# Mutating a nanobody against DksA

The starting design is a nanobody modelled against a mostly helical face of the RNA polymerase-binding protein DksA from Oceanidesulfovibrio.

Target: MEIDTIRQKLDERFRFVREEEDRLRALRAELQEKLMEPAERGQQEQELSQINSEIENLENESVKLREALARADAGSYGMCSSCGRNIESTRLDAIPWTELCIDCAQAQETGA

Starting nanobody: QVQLVESGGGLVQAGGSLRLSCGASGTHLRFLENGWYRQASGKQRELVASIKDFGRTNYADSVKGRFTISRDNAKNTVYLQMNSLKPEDTAVYYCKATYIKGDNLNEYWGQGTQVTVSS

Residues are numbered sequentially along each chain, not by an antibody scheme. All structures and binding outcomes here are computed, not measured.

In CDR1, G26 and H28 hydrogen-bond to target Q50 and R23, L29 meets target E54, and R30 lies against target F16 and E20. CDR2 sits beside target E12 and F16, with R56 forming a salt bridge to E12. CDR3 reaches target N57, K64 and W97. Each variant is compared with the template, the best design so far, and mutations always refer to the nanobody.

## 1. Positions 53 and 103

D53→L and D103→I replace aspartates that respectively touch target F16 and pair with target K64. The variant is less likely to bind, by the model, and has no reliable pose. Isoleucine cannot keep the salt bridge, but either mutation could be responsible.

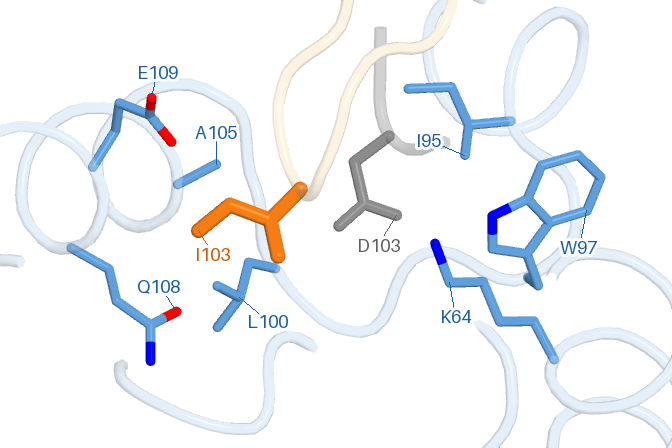
D103→I near target K64, I95 and W97, with the old side chain gray, the new one orange and the target blue. The close-ups each come from a single predicted structure, whose polar contacts are dashed; only those that persist from model to model count as bonds in the text.

## 2. Position 100

I100→L alters a CDR3 residue resting on target W97. Predicted binding tightens, and this becomes the template. Leucine contacts target I95 as well as W97, and its backbone bonds to N57, so its shape may suit this nonpolar patch better. Meanwhile, nanobody R30 gains bonds to target E54 and E61 but approaches the like-charged R13.

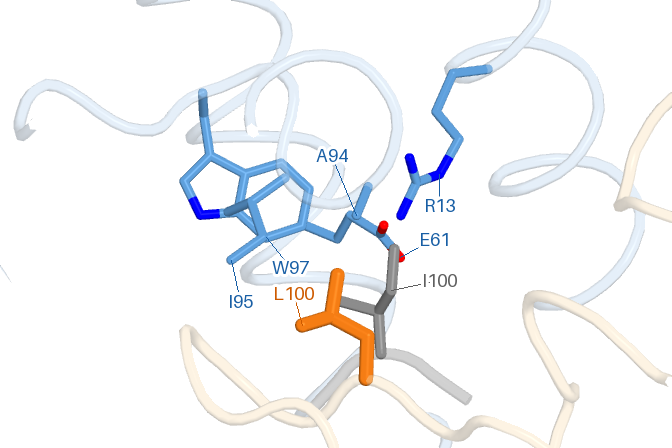
I100→L with target A94, I95 and W97.

## 3. Position 30

R30→K changes an arginine that lies against target E20 and L58, pairs with E61 and bonds to E54 through its backbone. The model finds binding far less likely and cannot place the variant confidently. Positive charge alone is apparently insufficient here.

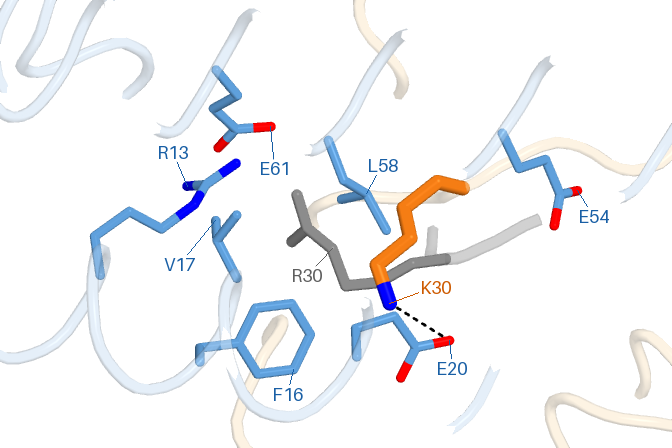
R30→K with target E20, L58 and E61.

## 4. Position 99

Y99→R replaces a CDR3 tyrosine that leans on and hydrogen-bonds to target E54. Much weaker binding is predicted, with no dependable pose. Although arginine could pair with glutamate, the site may need the ring's shape.

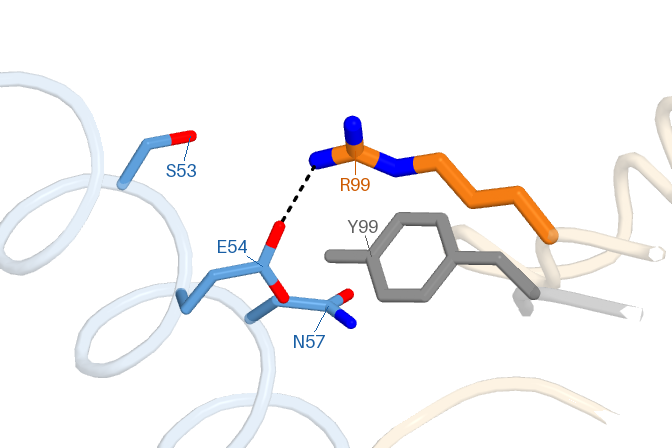
Y99→R with target E54 and N57.

## 5. Position 101

K101→G removes a CDR3 side chain that only grazes target N57. This variant is far less likely to bind, by the model, and its placement is uncertain. So slight a contact does not explain the loss.

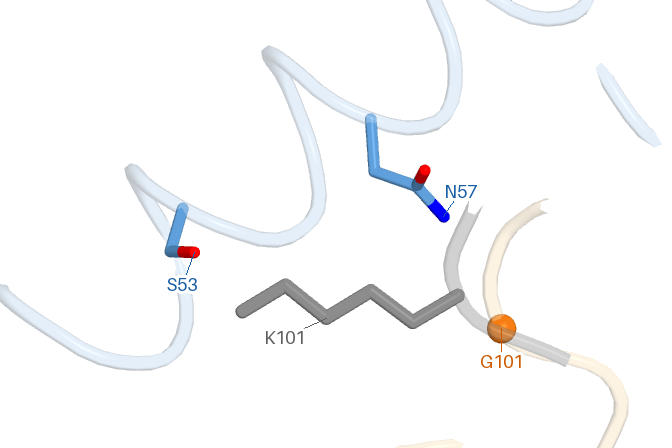
K101→G with target S53 and N57.

## 6. Position 30

R30→D reverses the charge of the residue paired with target E61. Predicted binding weakens sharply, and no convincing pose emerges. Repulsion from target E20, E54 and E61 is a plausible cause.

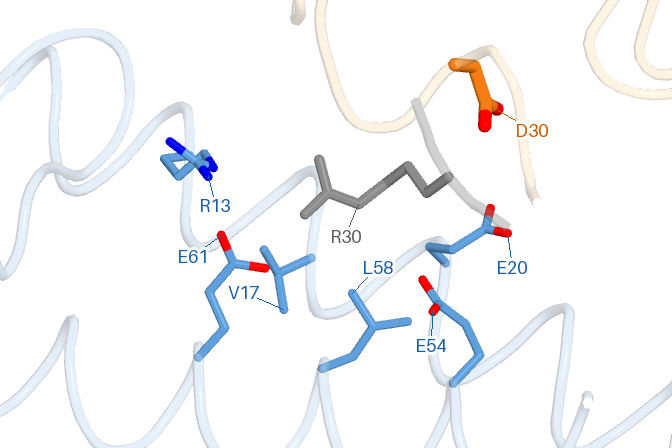
R30→D, laid onto the template's pose, with target E20, E54 and E61.

## 7. Position 54

F54→Y adds a hydroxyl to a CDR2 ring touching target E12, R13 and F16. Predicted binding is essentially unchanged, and the template stays. Of those contacts, tyrosine keeps only F16, suggesting that the aromatic one matters most.

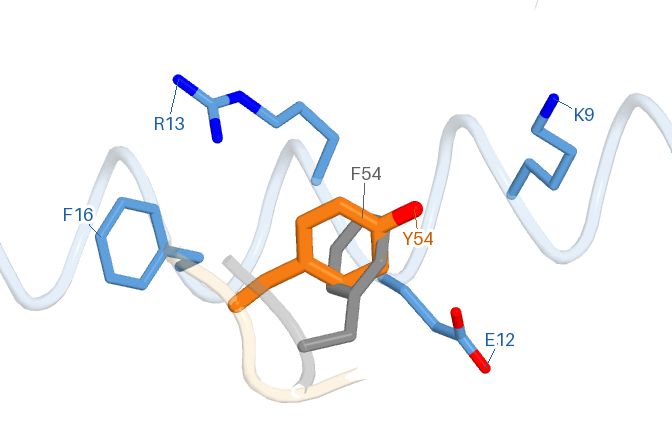
F54→Y with target E12, R13 and F16.

## 8. Position 101

K101→S puts a small polar residue where lysine brushes target N57. The model predicts weaker binding and leaves the pose unresolved. Together with the glycine result, this hints that lysine supports the loop in a way the contacts do not show.

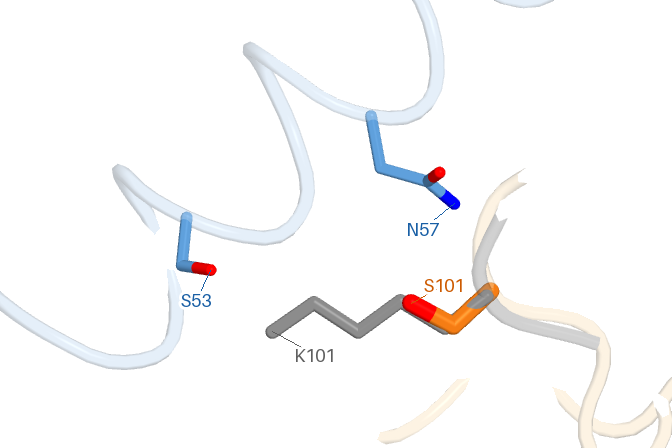
K101→S with target S53 and N57.

## 9. Position 53

D53→S replaces an aspartate that, in this template, forms a salt bridge with target R13. Binding becomes less likely, by the model, and the placement is doubtful. Serine probably cannot substitute for that charge pair.

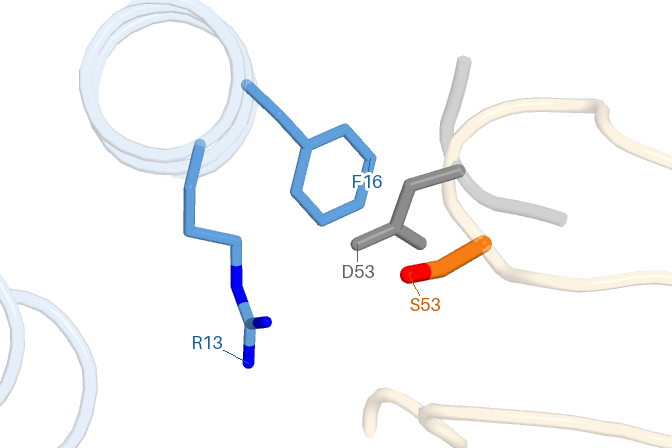
D53→S with target R13 and F16.

## 10. Position 52

K52→D reverses a CDR2 charge paired with target D93. The variant is predicted to bind more weakly and lacks a trustworthy pose. Two facing aspartates would be expected to repel.

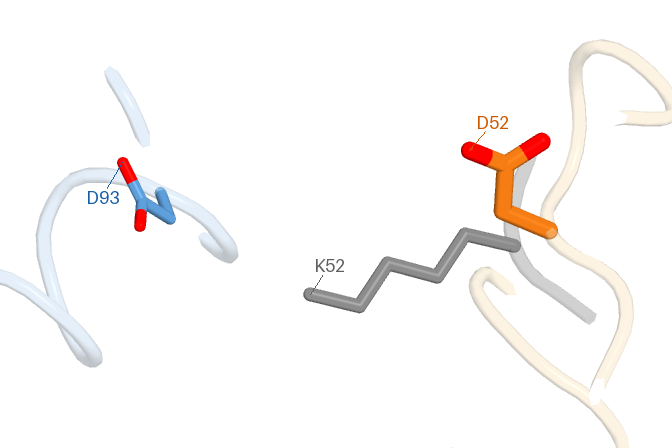
K52→D with target D93.

## 11. Position 32

L32→F enlarges a CDR1 residue in marginal contact with target R13 and A94. The modelled likelihood of binding falls steeply, with no settled arrangement. There may be too little room for a rigid ring.

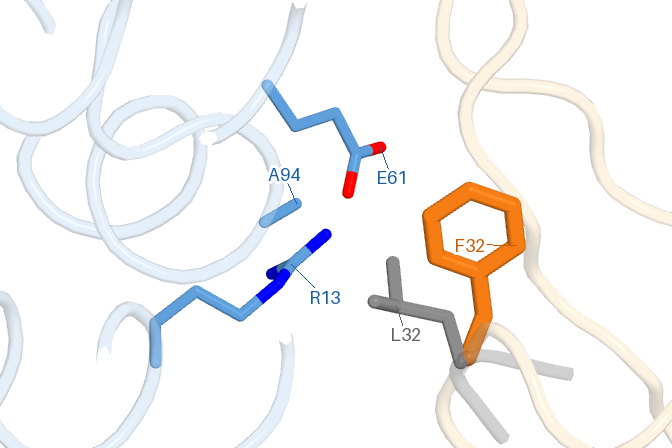
L32→F with target R13, E61 and A94.

## 12. Position 26

G26→E adds an acidic side chain where glycine skims target Q50. The variant is about as likely to bind, by the model, and is not adopted. Glutamate also only skims Q50, which suggests a tolerant edge position.

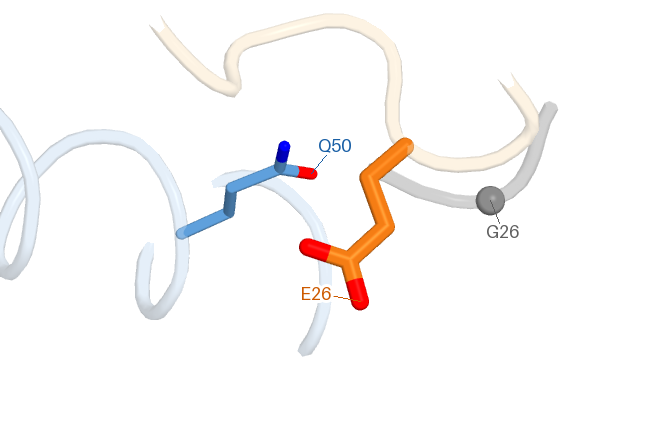
G26→E beside target Q50, with the old binder laid onto the new pose.

## 13. Position 103

D103→G removes the CDR3 carboxylate paired with target K64. Predicted binding is much weaker, and the model cannot position the variant reliably. Losing the salt bridge is the likely reason, though added loop flexibility may contribute.

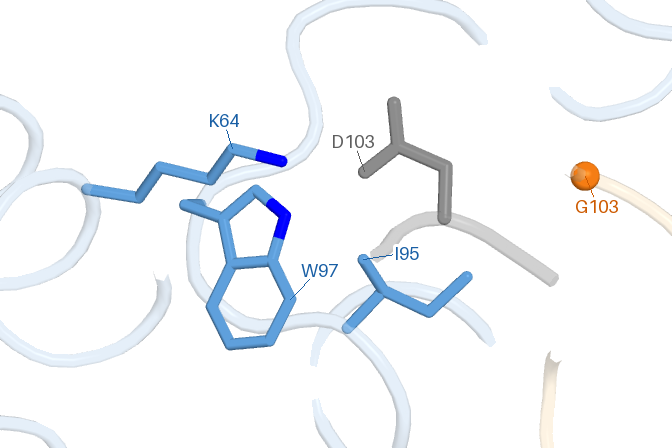
D103→G, laid onto the template's pose, with target K64, I95 and W97.

## 14. Position 30

R30→V gives up the arginine that pairs with target E61 but lies close to target R13. The variant is predicted to bind far more tightly and becomes the template. Valine nestles against target F16, E20, E54 and L58, keeping the backbone bond to E54. A compact nonpolar group probably suits F16 and L58 while avoiding the repulsion that lysine could meet from R13, or aspartate from the glutamates. Nanobody K52 loses its salt bridge to target D93, so that pair appears dispensable here.

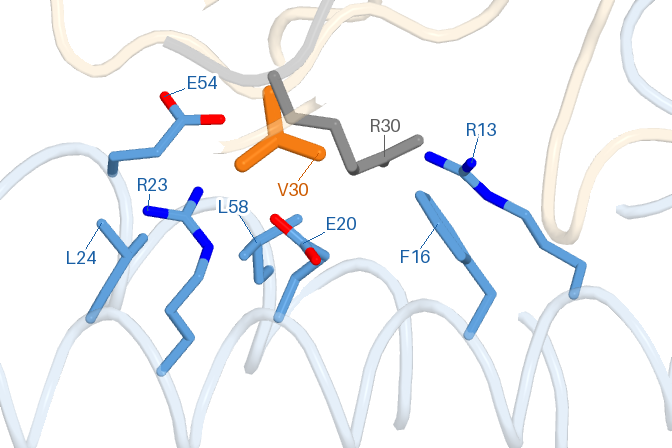
R30→V with target F16, E20, E54 and L58.

## 15. Position 53

D53→E lengthens an acid that now touches target E12, R13 and F16 and pairs with R13. The model predicts weaker binding. Glutamate retains only the F16 contact, implying that the salt bridge depends on length as well as charge.

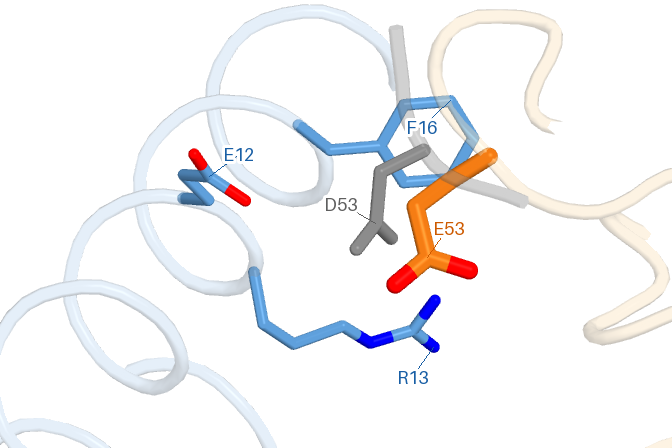
D53→E with target E12, R13 and F16.

## 16. Positions 32 and 100

L32→N and L100→Y replace two leucines, the first touching target R13 and W97, the second target I95 and W97. The pair is more likely to bind, by the model, and is carried forward as the template. N32 has only glancing contact with target R13. Y100 lies against target A94, P96 and W97, hydrogen-bonds to the A94 backbone and keeps its own backbone bond to N57. Nanobody D103 also gains a hydrogen bond to target W97. A ring with a polar tip plausibly suits this loop, but neither mutation is tested alone.

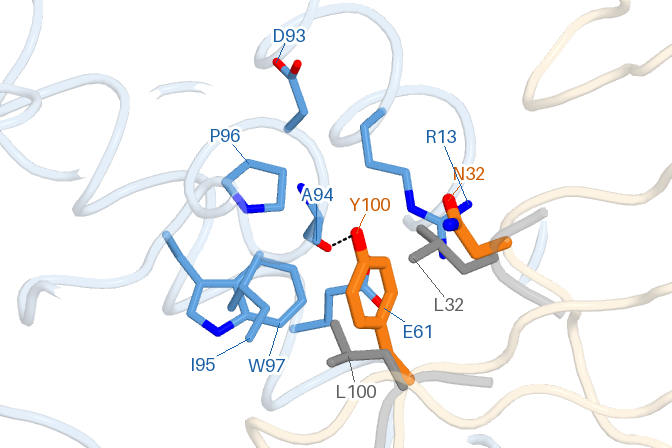
L100→Y and L32→N with target R13, A94, P96 and W97.

## 17. Positions 54 and 102

F54→Y alters a ring now resting on target R15, F16 and E19, while G102→S replaces a glycine lightly touching target N57, K64 and W97. Predicted binding drops greatly. Y54 shifts to target E12 and R13, and S102 makes no consistent contact. The earlier tolerance of tyrosine casts suspicion on serine, but the template has since changed, so the cause remains open.

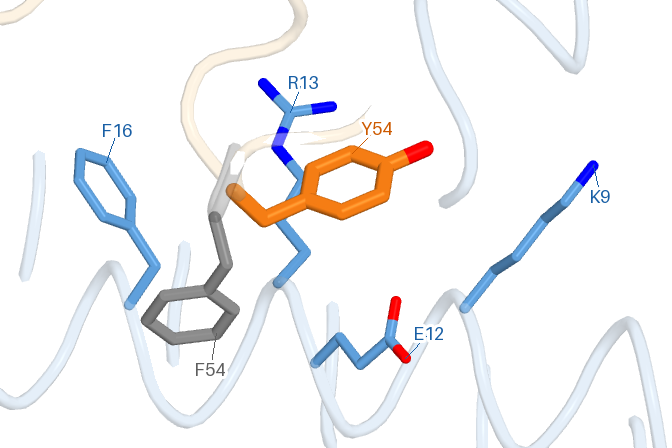
F54→Y with target E12, R13 and F16, the old binder laid onto the new pose.

## 18. Positions 29 and 101

L29→R and K101→Y change residues that brush target E54 and N57, respectively. By the model, this combination is far less likely to bind. R29 pairs with target E61, bonds to N57 and touches E54 and L58, while Y101 stays peripheral. However, nanobody V30 loses its hold on target E54 and L58. Arginine may displace it, although the loss of K101 could also matter.

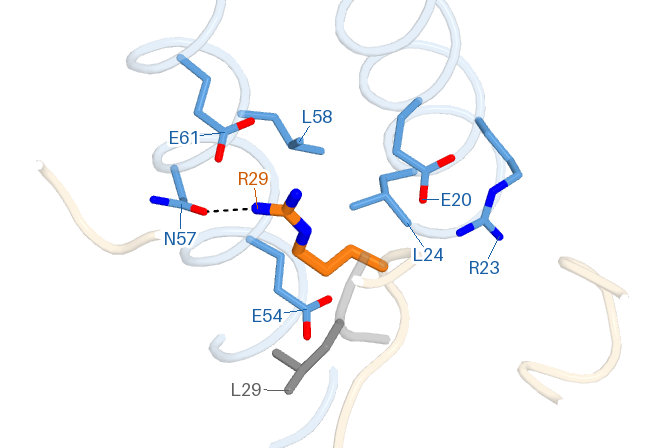
L29→R with target E54, N57, L58 and E61.

## 19. Positions 29 and 54

L29→R, again at the fringe of target E54, accompanies F54→G, which removes the ring lying on target R15, F16 and E19. Much weaker binding is predicted. G54 makes no lasting contact, and R29 again pairs with target E61 as V30 loses the same contacts. The recurrence suggests that arginine rearranges CDR1, but its cost cannot be separated from that of the missing ring.

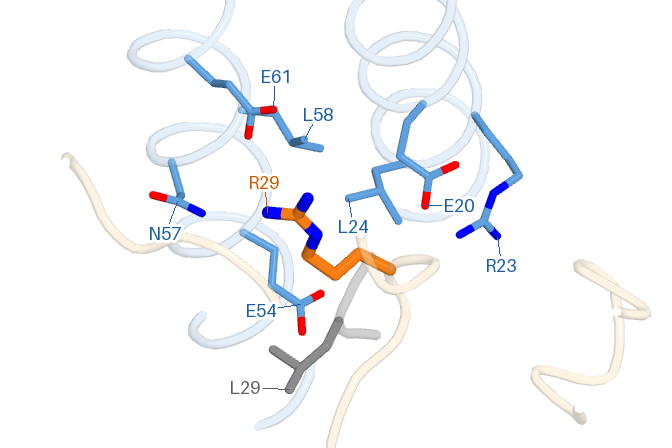
L29→R with target E54, L58 and E61.

## What the predictions favor

The best design is variant 16, carrying R30→V, L32→N and I100→Y, the last by way of leucine. It is predicted to bind far more tightly than the start, with a confidently modelled interface.

Final nanobody: QVQLVESGGGLVQAGGSLRLSCGASGTHLVFNENGWYRQASGKQRELVASIKDFGRTNYADSVKGRFTISRDNAKNTVYLQMNSLKPEDTAVYYCKATYYKGDNLNEYWGQGTQVTVSS

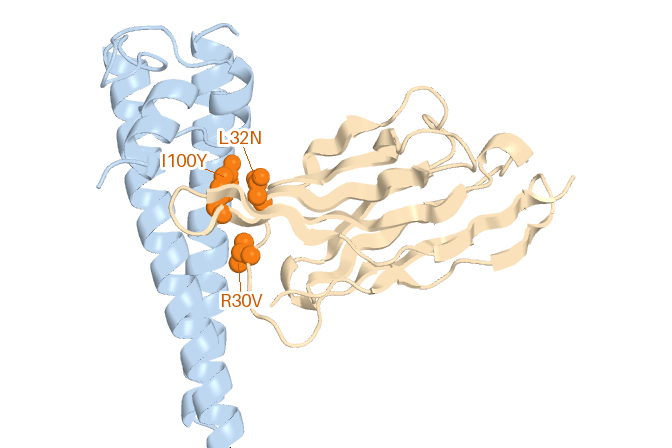
The final complex, with the target pale blue, the nanobody pale orange and side chains that differ from the start as orange spheres.

The predictions favor a compact nonpolar residue at nanobody position 30, between target F16 and L58, and an aromatic ring at 54 against F16. In CDR3 they favor tyrosine at 99, bonding to target E54 and N57, and leucine or tyrosine at 100 against the loop around target W97, with tyrosine tested only alongside N32. Aspartates at 53 and 103 suit target R13 and K64, while nanobody R56 pairs with target E12. K101 is worth retaining despite its sparse contacts.

They argue against charge at 30, a bulky ring at 32, an acid at 52 and a longer acid at 53. Arginine at 29 and serine at 102 are suspect, though tested only in pairs. A new salt bridge appears to be a poor trade if it disturbs the packing around V30.